Minibinder variants against a Bacillota methyltransferase

The target is methylated-DNA--protein-cysteine methyltransferase from Bacillota.

Target sequence: MEPIHKTIDSPVGPLKITADDHGLISIEFSEGEPDEGPGHHIIDETSSQLLEYFKGERKSFNLPLRLEGTPFQKEVWTSLQEIPYGTTASYQEVAEKIRRPKAVRALGQANKANRFPIVIPCHRVIGKNNQLTGYAGKQVDKKAVLLELEKAFCN

Starting binder sequence: SQPESDEQLNEAQTERVLARLAADIAHLRQIIAGWRQYIRDNRGDGEMVRKHRSVLRALIRMLRRTIRRFKRLQRHLARLRQ

Co-folded model of the target and the binder:
């Protein structure tokens, strides 16, 4: 019913995890202090998978996302999840994969609207529109950190 | 369903979090040392070094935050034991 929150620390700074009894609502880059949260199974599972990811022990996520958006946005976000760990794709390549080769600008907007960074790997898309102004204002730096961590653990 | 802040932790909870943070600090120091070594071994590749230094800075910032939280919780535990 009411959303619940937990903030965990990470190499890209604190991450605020928001969920309810129906699913994960968002992951946000945060300036807040880490906390222990209220002990909720979706929050705890999300926290666990993110920590495993940052340790290099997890390369894909299995979480109950509450995706809210247009059909086009959902098509984009689904395509992003198919980009393998430690690799990248261009905006044009993603647009072609979803059979919308003229939609690169709109795809960039959909990438920016991703409420689940890291879990839906918007950081793996590169090109002229890979500079997405993030919730925290330094998303480009965080994108670089995420990509380099993935490369290191792919060794 | 309210988030539980560090100030609300009891003695046992505080001890468990401190133990976890100590392990996190040790792990971060090992990771940071590895990244420093990798940068040293690859000094001839300027673009690679620049990218790896950004990760190294991010990891060092995380280590500092973790140490600060650890020290705050040590003080909290001392207060609870009075």
């Amino acid at each position: 019913m009411e959303p619940i929150h937990k903030t965990i620390d990470s190499p890209v700074g604190p991450l605020k995890i928001t969920a309810d009894d129906h699913g994960l609502i968002s992951i946000e880059f945060s300036e807040g202090e880490p906390d222990e949260g209220p002990g909720h199974h979706i929050i705890d599972e999300t926290s666990s998978q993110l920590l495993e990811y940052f340790k290099g022990e997890r390369k894909s996520f299995n979480l109950p996302l509450r995706l809210e958006g247009t059909p086009f946005q959902k098509e984009v976000w689904t395509s992003l999840q198919e980009i393998p760990y430690g690799t990248t794709a261009s905006y044009q390549e993603v647009a072609e994969k979803i059979r919308r080769p003229k939609a690169v600008r709109a795809l960039g907007q959909a990438n920016k609207a991703n409420r689940f960074p890291i879990v839906i790997p918007c950081h793996r898309v590169i090109g002229k529109n890979n500079q997405l102004t993030g919730y925290a204002g330094k998303q480009v730096d965080k994108k670089a950190v995420l990509l380099e961590l993935e490369k290191a653990f792919c060794n | 369903s309210q988030p539980e802040s560090d100030e609300q932790l009891n003695e046992a909870q505080t001890e468990r979090v401190l133990a976890r943070l100590a392990a996190d600090i040790a792990h971060l120091r090992q990771i940071i040392a590895g990244w420093r070594q990798y940068i040293r071994d690859n000094r001839g590749d300027g673009e690679m070094v620049r990218k790896h230094r950004s990760v190294l800075r991010a990891l060092i910032r995380m280590l500092r935050r973790t140490i600060r939280r650890f020290k705050r919780l040590q003080r909290h535990l001392a207060r609870l034991r009075q």

Nothing here is measured in an assay; every structure and every effect on binding is a model's prediction.

Q: True or false: the variant with binder Val17 to Lys and Met62 to Tyr is predicted to bind less tightly than the starting design.

A: True, far less tightly, so the start remains the incumbent. Originally Val17 rests against target Glu36, and Met62 lies across the target's Asp9, Ser10 and Pro11. The variant cannot be placed reliably on the target, so its contacts offer no explanation, and neither substitution can be blamed alone.

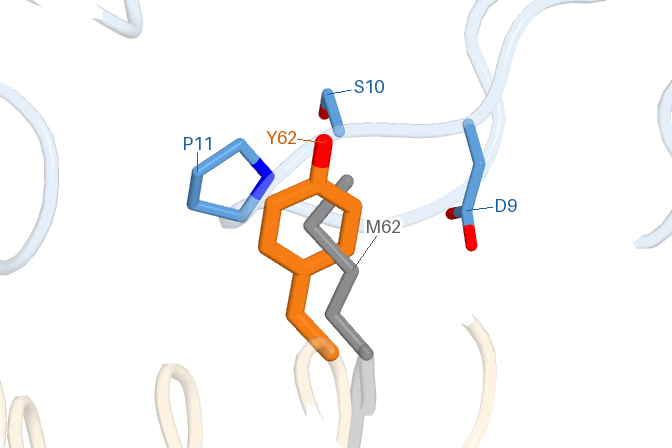
Binder Met62 to Tyr, with the old side chain in gray, the new one in orange, and target Asp9, Ser10 and Pro11 in blue. Only one of the repeated predictions is pictured each time, with dashes for its possible hydrogen bonds; some don't hold up in repeat predictions, and the text doesn't count them.

Q: Does binder Met62 to Leu compromise predicted binding?

A: Yes, severely. Methionine covers target Asp9, Ser10 and Pro11, while the leucine variant has no trustworthy docked position. Both residues are hydrophobic, so methionine's reach or flexibility may matter, at least with the rest of the binder as it stands.

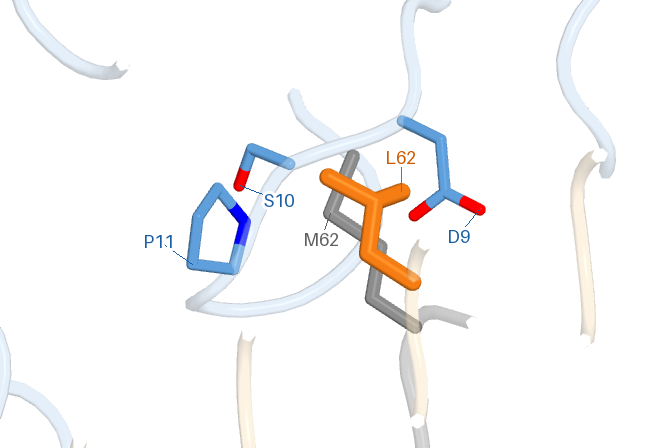
Binder Met62 to Leu beside target Asp9, Ser10 and Pro11.

Q: Which direction does the modelled affinity move with binder Asp24 to Glu?

A: Steeply downward. Asp24, in the first helix, has no lasting contact with the target. The variant docks differently, with Glu24 grazing target Leu132, Ala136 and Asp141. The contacts do not explain why one extra methylene matters so much.

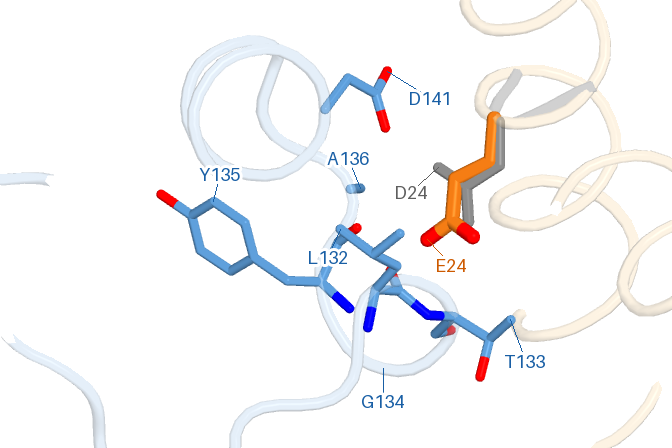
Binder Asp24 to Glu near target Leu132, Ala136 and Asp141, with the old binder laid onto the new pose.

Q: Would the binder be expected to bind better or worse after its Ser54 changes to Ile?

A: Better. Ser54, in the second helix, only brushes target Val145, whereas isoleucine sits against Ala144, Val145 and Glu148 of a target helix. A larger, nonpolar side chain plausibly suits the exposed alanine and valine. This variant becomes the incumbent.

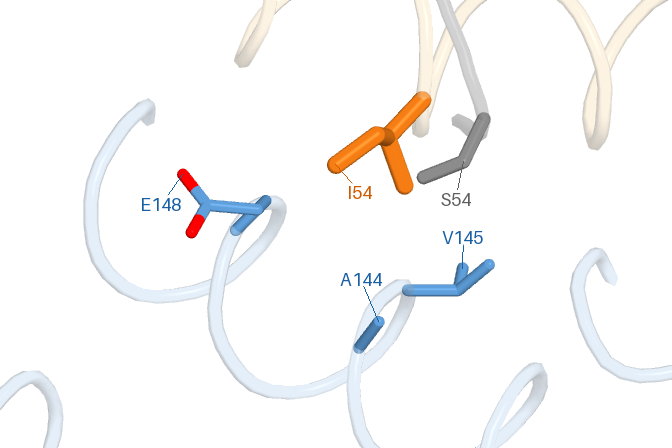
Binder Ser54 to Ile beside target Ala144, Val145 and Glu148.

Q: How do binder Ser5 to Arg and Met62 to Gln change affinity for the target?

A: They are predicted to lower it greatly. Binder position 5 has no stable contact either way. The binder shifts, and Gln62 skims target Asp141, away from the Asp9 to Pro11 stretch that methionine covers. A polar amide may suit that patch poorly, although this variant does not separate the two substitutions.

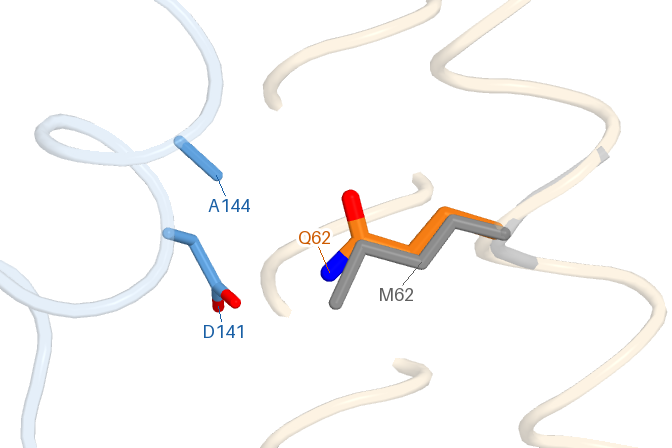
Binder Met62 to Gln near target Asp141 and Ala144, with the old binder laid onto the new pose.

Q: Is predicted binding impaired by binder Val17 to Met and Arg20 to Asn?

A: Yes, badly. Both positions face target Glu36, Val17 through packing and Arg20 through a salt bridge. Met17 loses that contact, and the short, neutral Asn20 hardly reaches. Binder Arg16 picks up a bridge to Glu36, while binder Arg69 leaves it for target Glu33 and the Pro34 backbone. This rearrangement apparently fails to compensate.

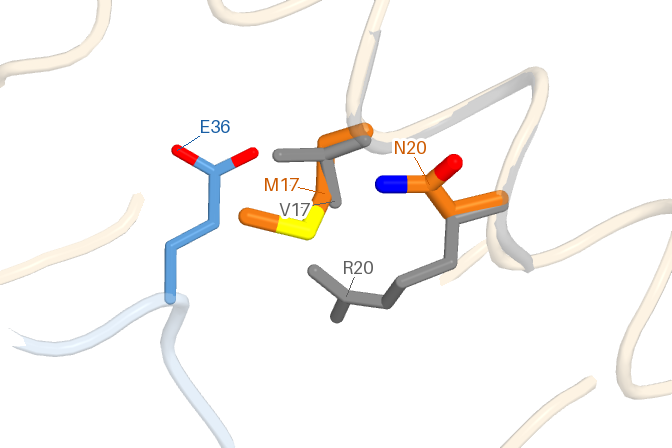
Binder Arg20 to Asn and Val17 to Met around target Glu36.

Q: True or false: the variant with binder Val17 to Tyr, Ile54 to His and Arg69 to His is computed to bind less tightly than the incumbent.

A: True, by a wide margin. No dependable complex emerges, so only the old contacts offer clues. The substitutions replace Val17 at target Glu36, the nonpolar Ile54 on the target helix, and Arg69, which lies on target Pro34 and pairs with Glu36. Histidine, shorter and mostly neutral, is unlikely to replace that salt bridge, but any of the three could be responsible.

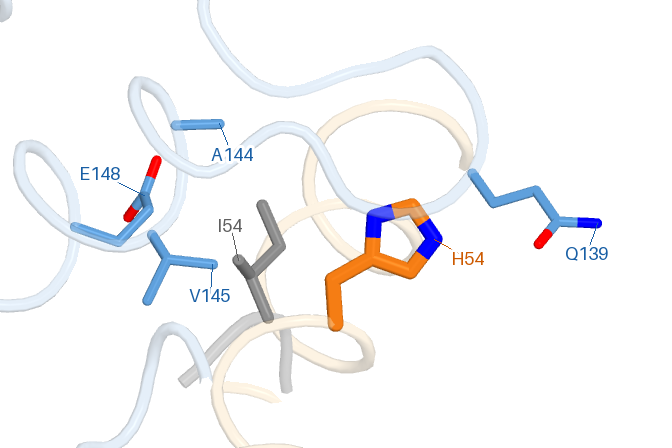
Binder Ile54 to His near target Gln139, Ala144, Val145 and Glu148.

Q: Does binder Arg65 to Met compromise binding?

A: Yes, the predicted loss is large. Arg65 forms a salt bridge with target Asp9 and a hydrogen bond to the backbone of target Ser10. Methionine can make neither and keeps only a glancing contact with Asp9. As the sole substitution, it suggests that these polar interactions are an important anchor.

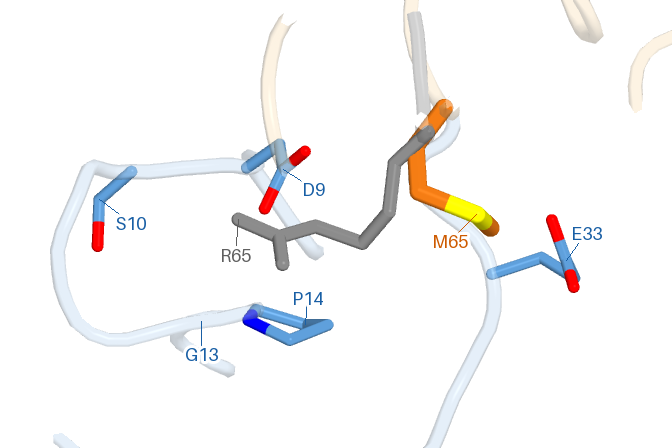
Binder Arg65 to Met near target Asp9, Ser10 and Glu33.

Q: Which direction does the computed affinity move with binder Tyr38 to Arg and Leu59 to Phe?

A: Upward. Tyr38 makes no sustained contact, but Arg38 donates a hydrogen bond to the backbone of target Ala152 and leans on Phe153. Phe59 keeps leucine's contact with target Pro11 and also reaches Leu149, while binder Ala58 now meets Pro11. The hydrogen bond, the broader hydrophobic coverage or both may account for the gain. Both substitutions join the incumbent.

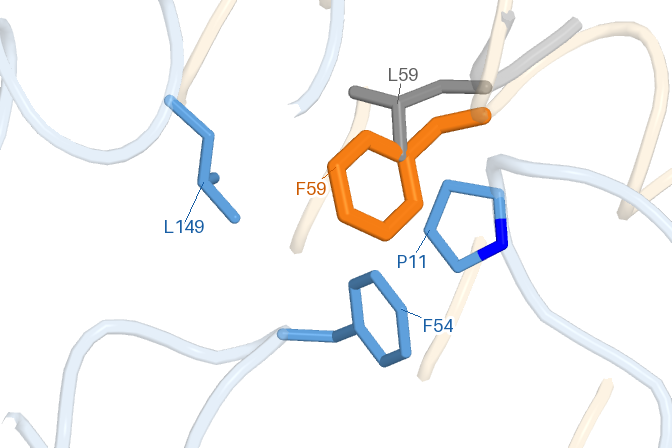
Binder Leu59 to Phe among target Pro11, Phe54 and Leu149.

Q: Would the binder bind better or worse after Glu4 to Leu, Lys51 to Gly and Met62 to Leu?

A: Better, by prediction, and all three carry forward. Binder Glu4 only grazes target Asp35, whereas Leu4 makes a main-chain hydrogen bond with the backbone of target Glu36. Binder Pro3 gains contact with target His5 and Asp35, and binder Leu9 with Glu36. Removing a negative charge may let this tail settle beside the acidic loop.

Gly51 gives up most of lysine's contact with target Glu148 but removes a positive charge near target Lys151. Leu62 covers target Asp9 to Pro11 as methionine does. Since Met62 to Leu alone fares so poorly in the starting design, its effect seems to depend on the surrounding sequence, and no single substitution earns the credit.

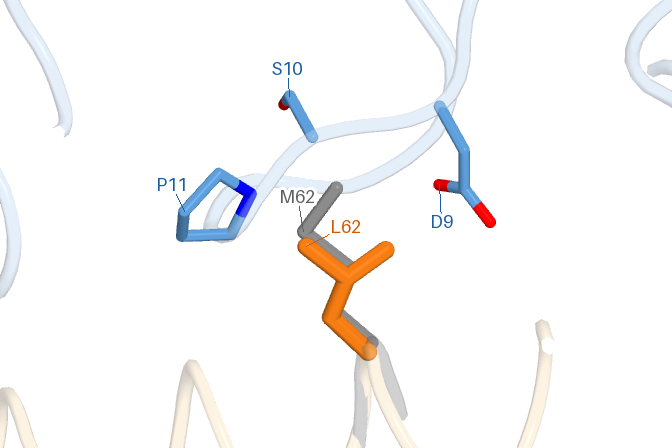
Binder Met62 to Leu beside target Asp9, Ser10 and Pro11.

Q: How do binder Leu4 to Phe, Val17 to Ala and Leu62 to Arg change predicted affinity?

A: They lower it sharply. Phe4 loses the backbone hydrogen bond to target Glu36, and Ala17 scarcely reaches that residue. Arg62 still lies along target Asp9 to Pro11 but forms no salt bridge, and binder Phe59 parts from target Phe54. An unpaired charge by this nonpolar patch may be costly, as may the loosened tail.

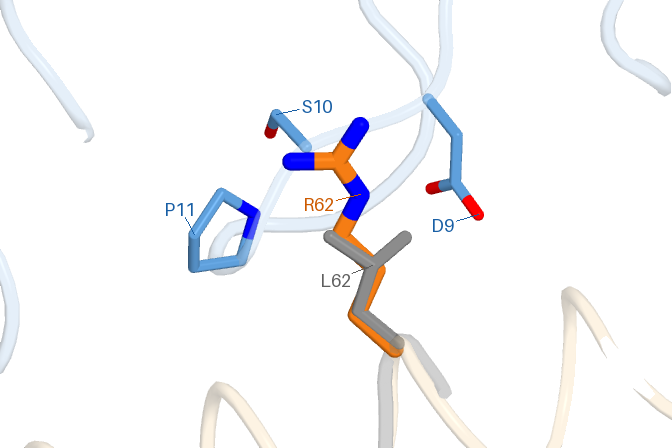
Binder Leu62 to Arg beside target Asp9, Ser10 and Pro11.

Q: Is modelled binding impaired by binder Val17 to Leu, Phe59 to Val and Leu62 to Ile?

A: Yes, heavily. Leu17 still meets target Glu36, but Val59 loses target Pro11 and Phe54, and Ile62 keeps target Ser10 and Pro11 without Asp9. Binder Leu4 and Leu9 lose their hold on Glu36, and binder His52 leaves target Ala152. All three substitutions are hydrophobic, which suggests that size and shape matter too.

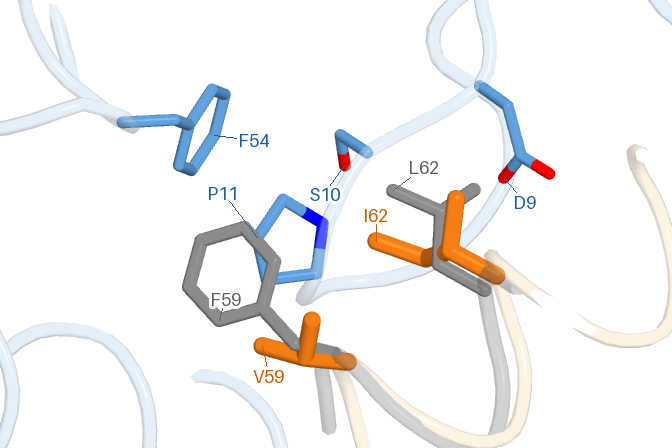
Binder Leu62 to Ile and Phe59 to Val near target Asp9, Ser10, Pro11 and Phe54.

Q: True or false: the variant with binder Pro3 to Met and His52 to Asn is expected to bind less tightly than the incumbent.

A: False; predicted binding is roughly equal, and the incumbent stays. Met3 keeps target Asp35 and trades His5 for Lys6, Glu36 and Gly37. Asn52 retains little of histidine's contact with target Ala152, but binder Arg38 now rests there. The gains and losses may cancel.

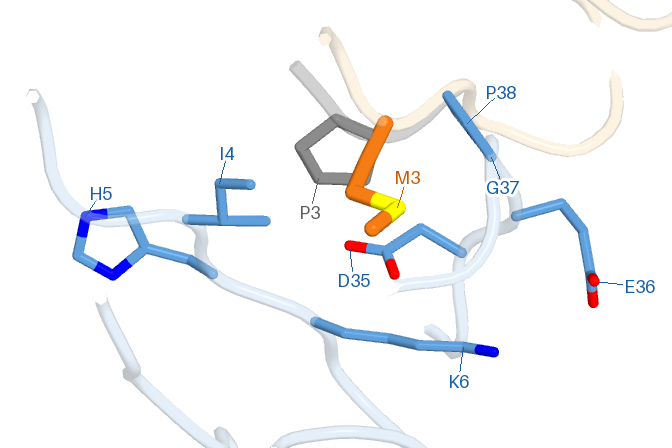
Binder Pro3 to Met among target His5, Lys6, Asp35, Glu36 and Gly37.

Q: Do binder Val17 to Ala, Phe59 to Glu and Leu62 to Ala compromise predicted binding?

A: Yes, it is compromised. Ala17 still contacts target Glu36, but Glu59 keeps target Pro11 without Phe54, and Ala62 only skims target Asp9 to Pro11. Binder Arg65 adds packing against Asp9, while binder Leu4 loses its backbone hydrogen bond. Exchanging two hydrophobic side chains for a charge and a methyl group probably leaves the proline patch poorly covered.

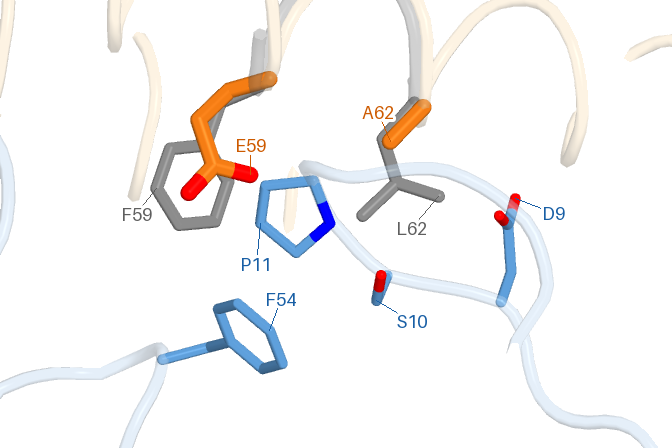
Binder Leu62 to Ala and Phe59 to Glu near target Asp9, Ser10, Pro11 and Phe54.

Q: Which direction does the expected affinity move with binder Pro3 to Gln, Arg65 to Gln and Arg69 to Trp?

A: Downward. Gln3 adds a hydrogen bond to the backbone of target His5, but Gln65 loses the bonds to target Asp9 and Ser10. Trp69 stays on target Pro34 without the salt bridge to Glu36, and binder Leu4 and Leu9 also lose their interactions with Glu36. The new bond seems insufficient to offset these losses.

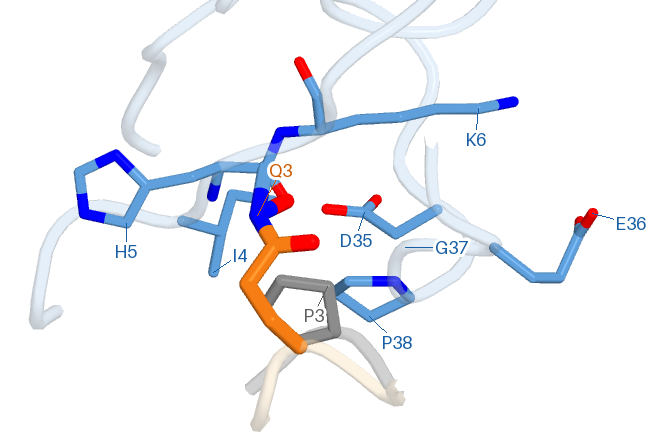
Binder Pro3 to Gln near target His5, Asp35 and Glu36.

Q: Would the binder bind better or worse after Ser1 to Asn and Val55 to Ile?

A: Neither; predicted binding is similar, so neither substitution is kept. Binder residue 1 brushes target Ile4 and Pro38 either way, and Ile55 meets target Glu148 and Leu149 just as valine does. Binder Trp35 loses contact with Leu149, and target Ala152 loses its hydrogen bond from binder Arg38 and its contact with binder His52, so these interactions appear dispensable here.

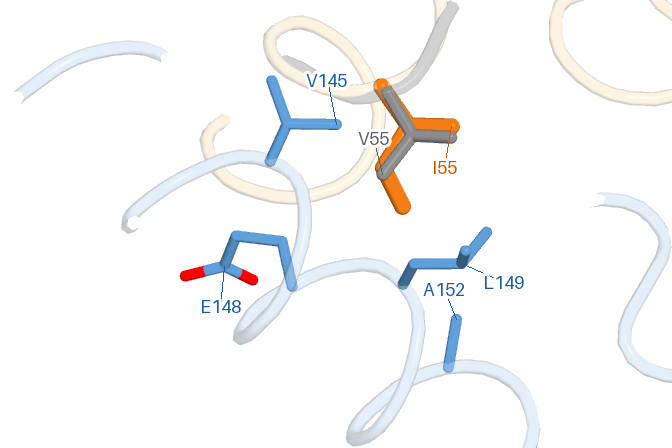
Binder Val55 to Ile beside target Val145, Glu148, Leu149 and Ala152.

Q: How does binder Ser5 to Arg change affinity for the target?

A: It is predicted to leave it about unchanged, and the incumbent stands. Neither side chain engages the target consistently. This suggests that Met62 to Gln causes the large loss when the two are paired, although the background sequence differs.

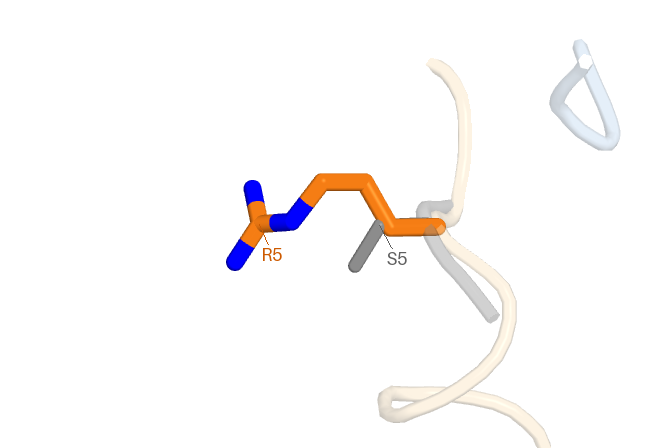
Binder Ser5 to Arg, with no target residue close enough to be drawn.

The best design overall carries Glu4 to Leu, Tyr38 to Arg, Lys51 to Gly, Ser54 to Ile, Leu59 to Phe and Met62 to Leu. It is predicted to bind far better than the start, and its interface is modelled with confidence.

Final binder sequence: SQPLSDEQLNEAQTERVLARLAADIAHLRQIIAGWRQRIRDNRGDGEMVRGHRIVLRAFIRLLRRTIRRFKRLQRHLARLRQ

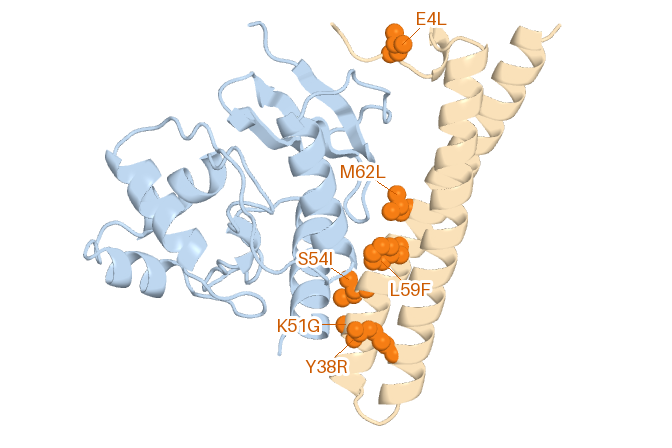
The final complex, with the target in pale blue, the binder in pale orange and the side chains that differ from the start as orange spheres.

The predictions favor a hydrophobic face on the binder's second helix. Ile54 covers target Ala144 and Val145, and is the only improvement shown by a single substitution. Valine or isoleucine at binder position 55 meets target Glu148 and Leu149. Binder Ala58, Phe59 and Leu62 surround target Pro11, with the aromatic ring also reaching target Phe54. Binder position 62 does best with methionine or, in a suitable background, leucine.

Beside that face, the predictions favor arginines opposite the target's acids: binder Arg65 at Asp9, Arg20 and Arg69 at Glu36, and Arg72 at Glu33. The evidence is most direct for Arg65, while Arg72 is never varied. At the edges, the favored design lays its Pro3, Leu4, Leu9 and Val17 along the target's Asp35 and Glu36, sets its Trp35 and Arg38 against target Ala152 and Phe153, and drops the lysine near target Lys151.

The changes to avoid, by these predictions, are removing the salt-bridging arginines and putting small, polar or charged residues at binder positions 59 and 62, although much of that evidence comes from combined substitutions. Binder Asp24 is also best left alone, since even glutamate at this seemingly idle position changes the modelled pose and greatly weakens predicted binding.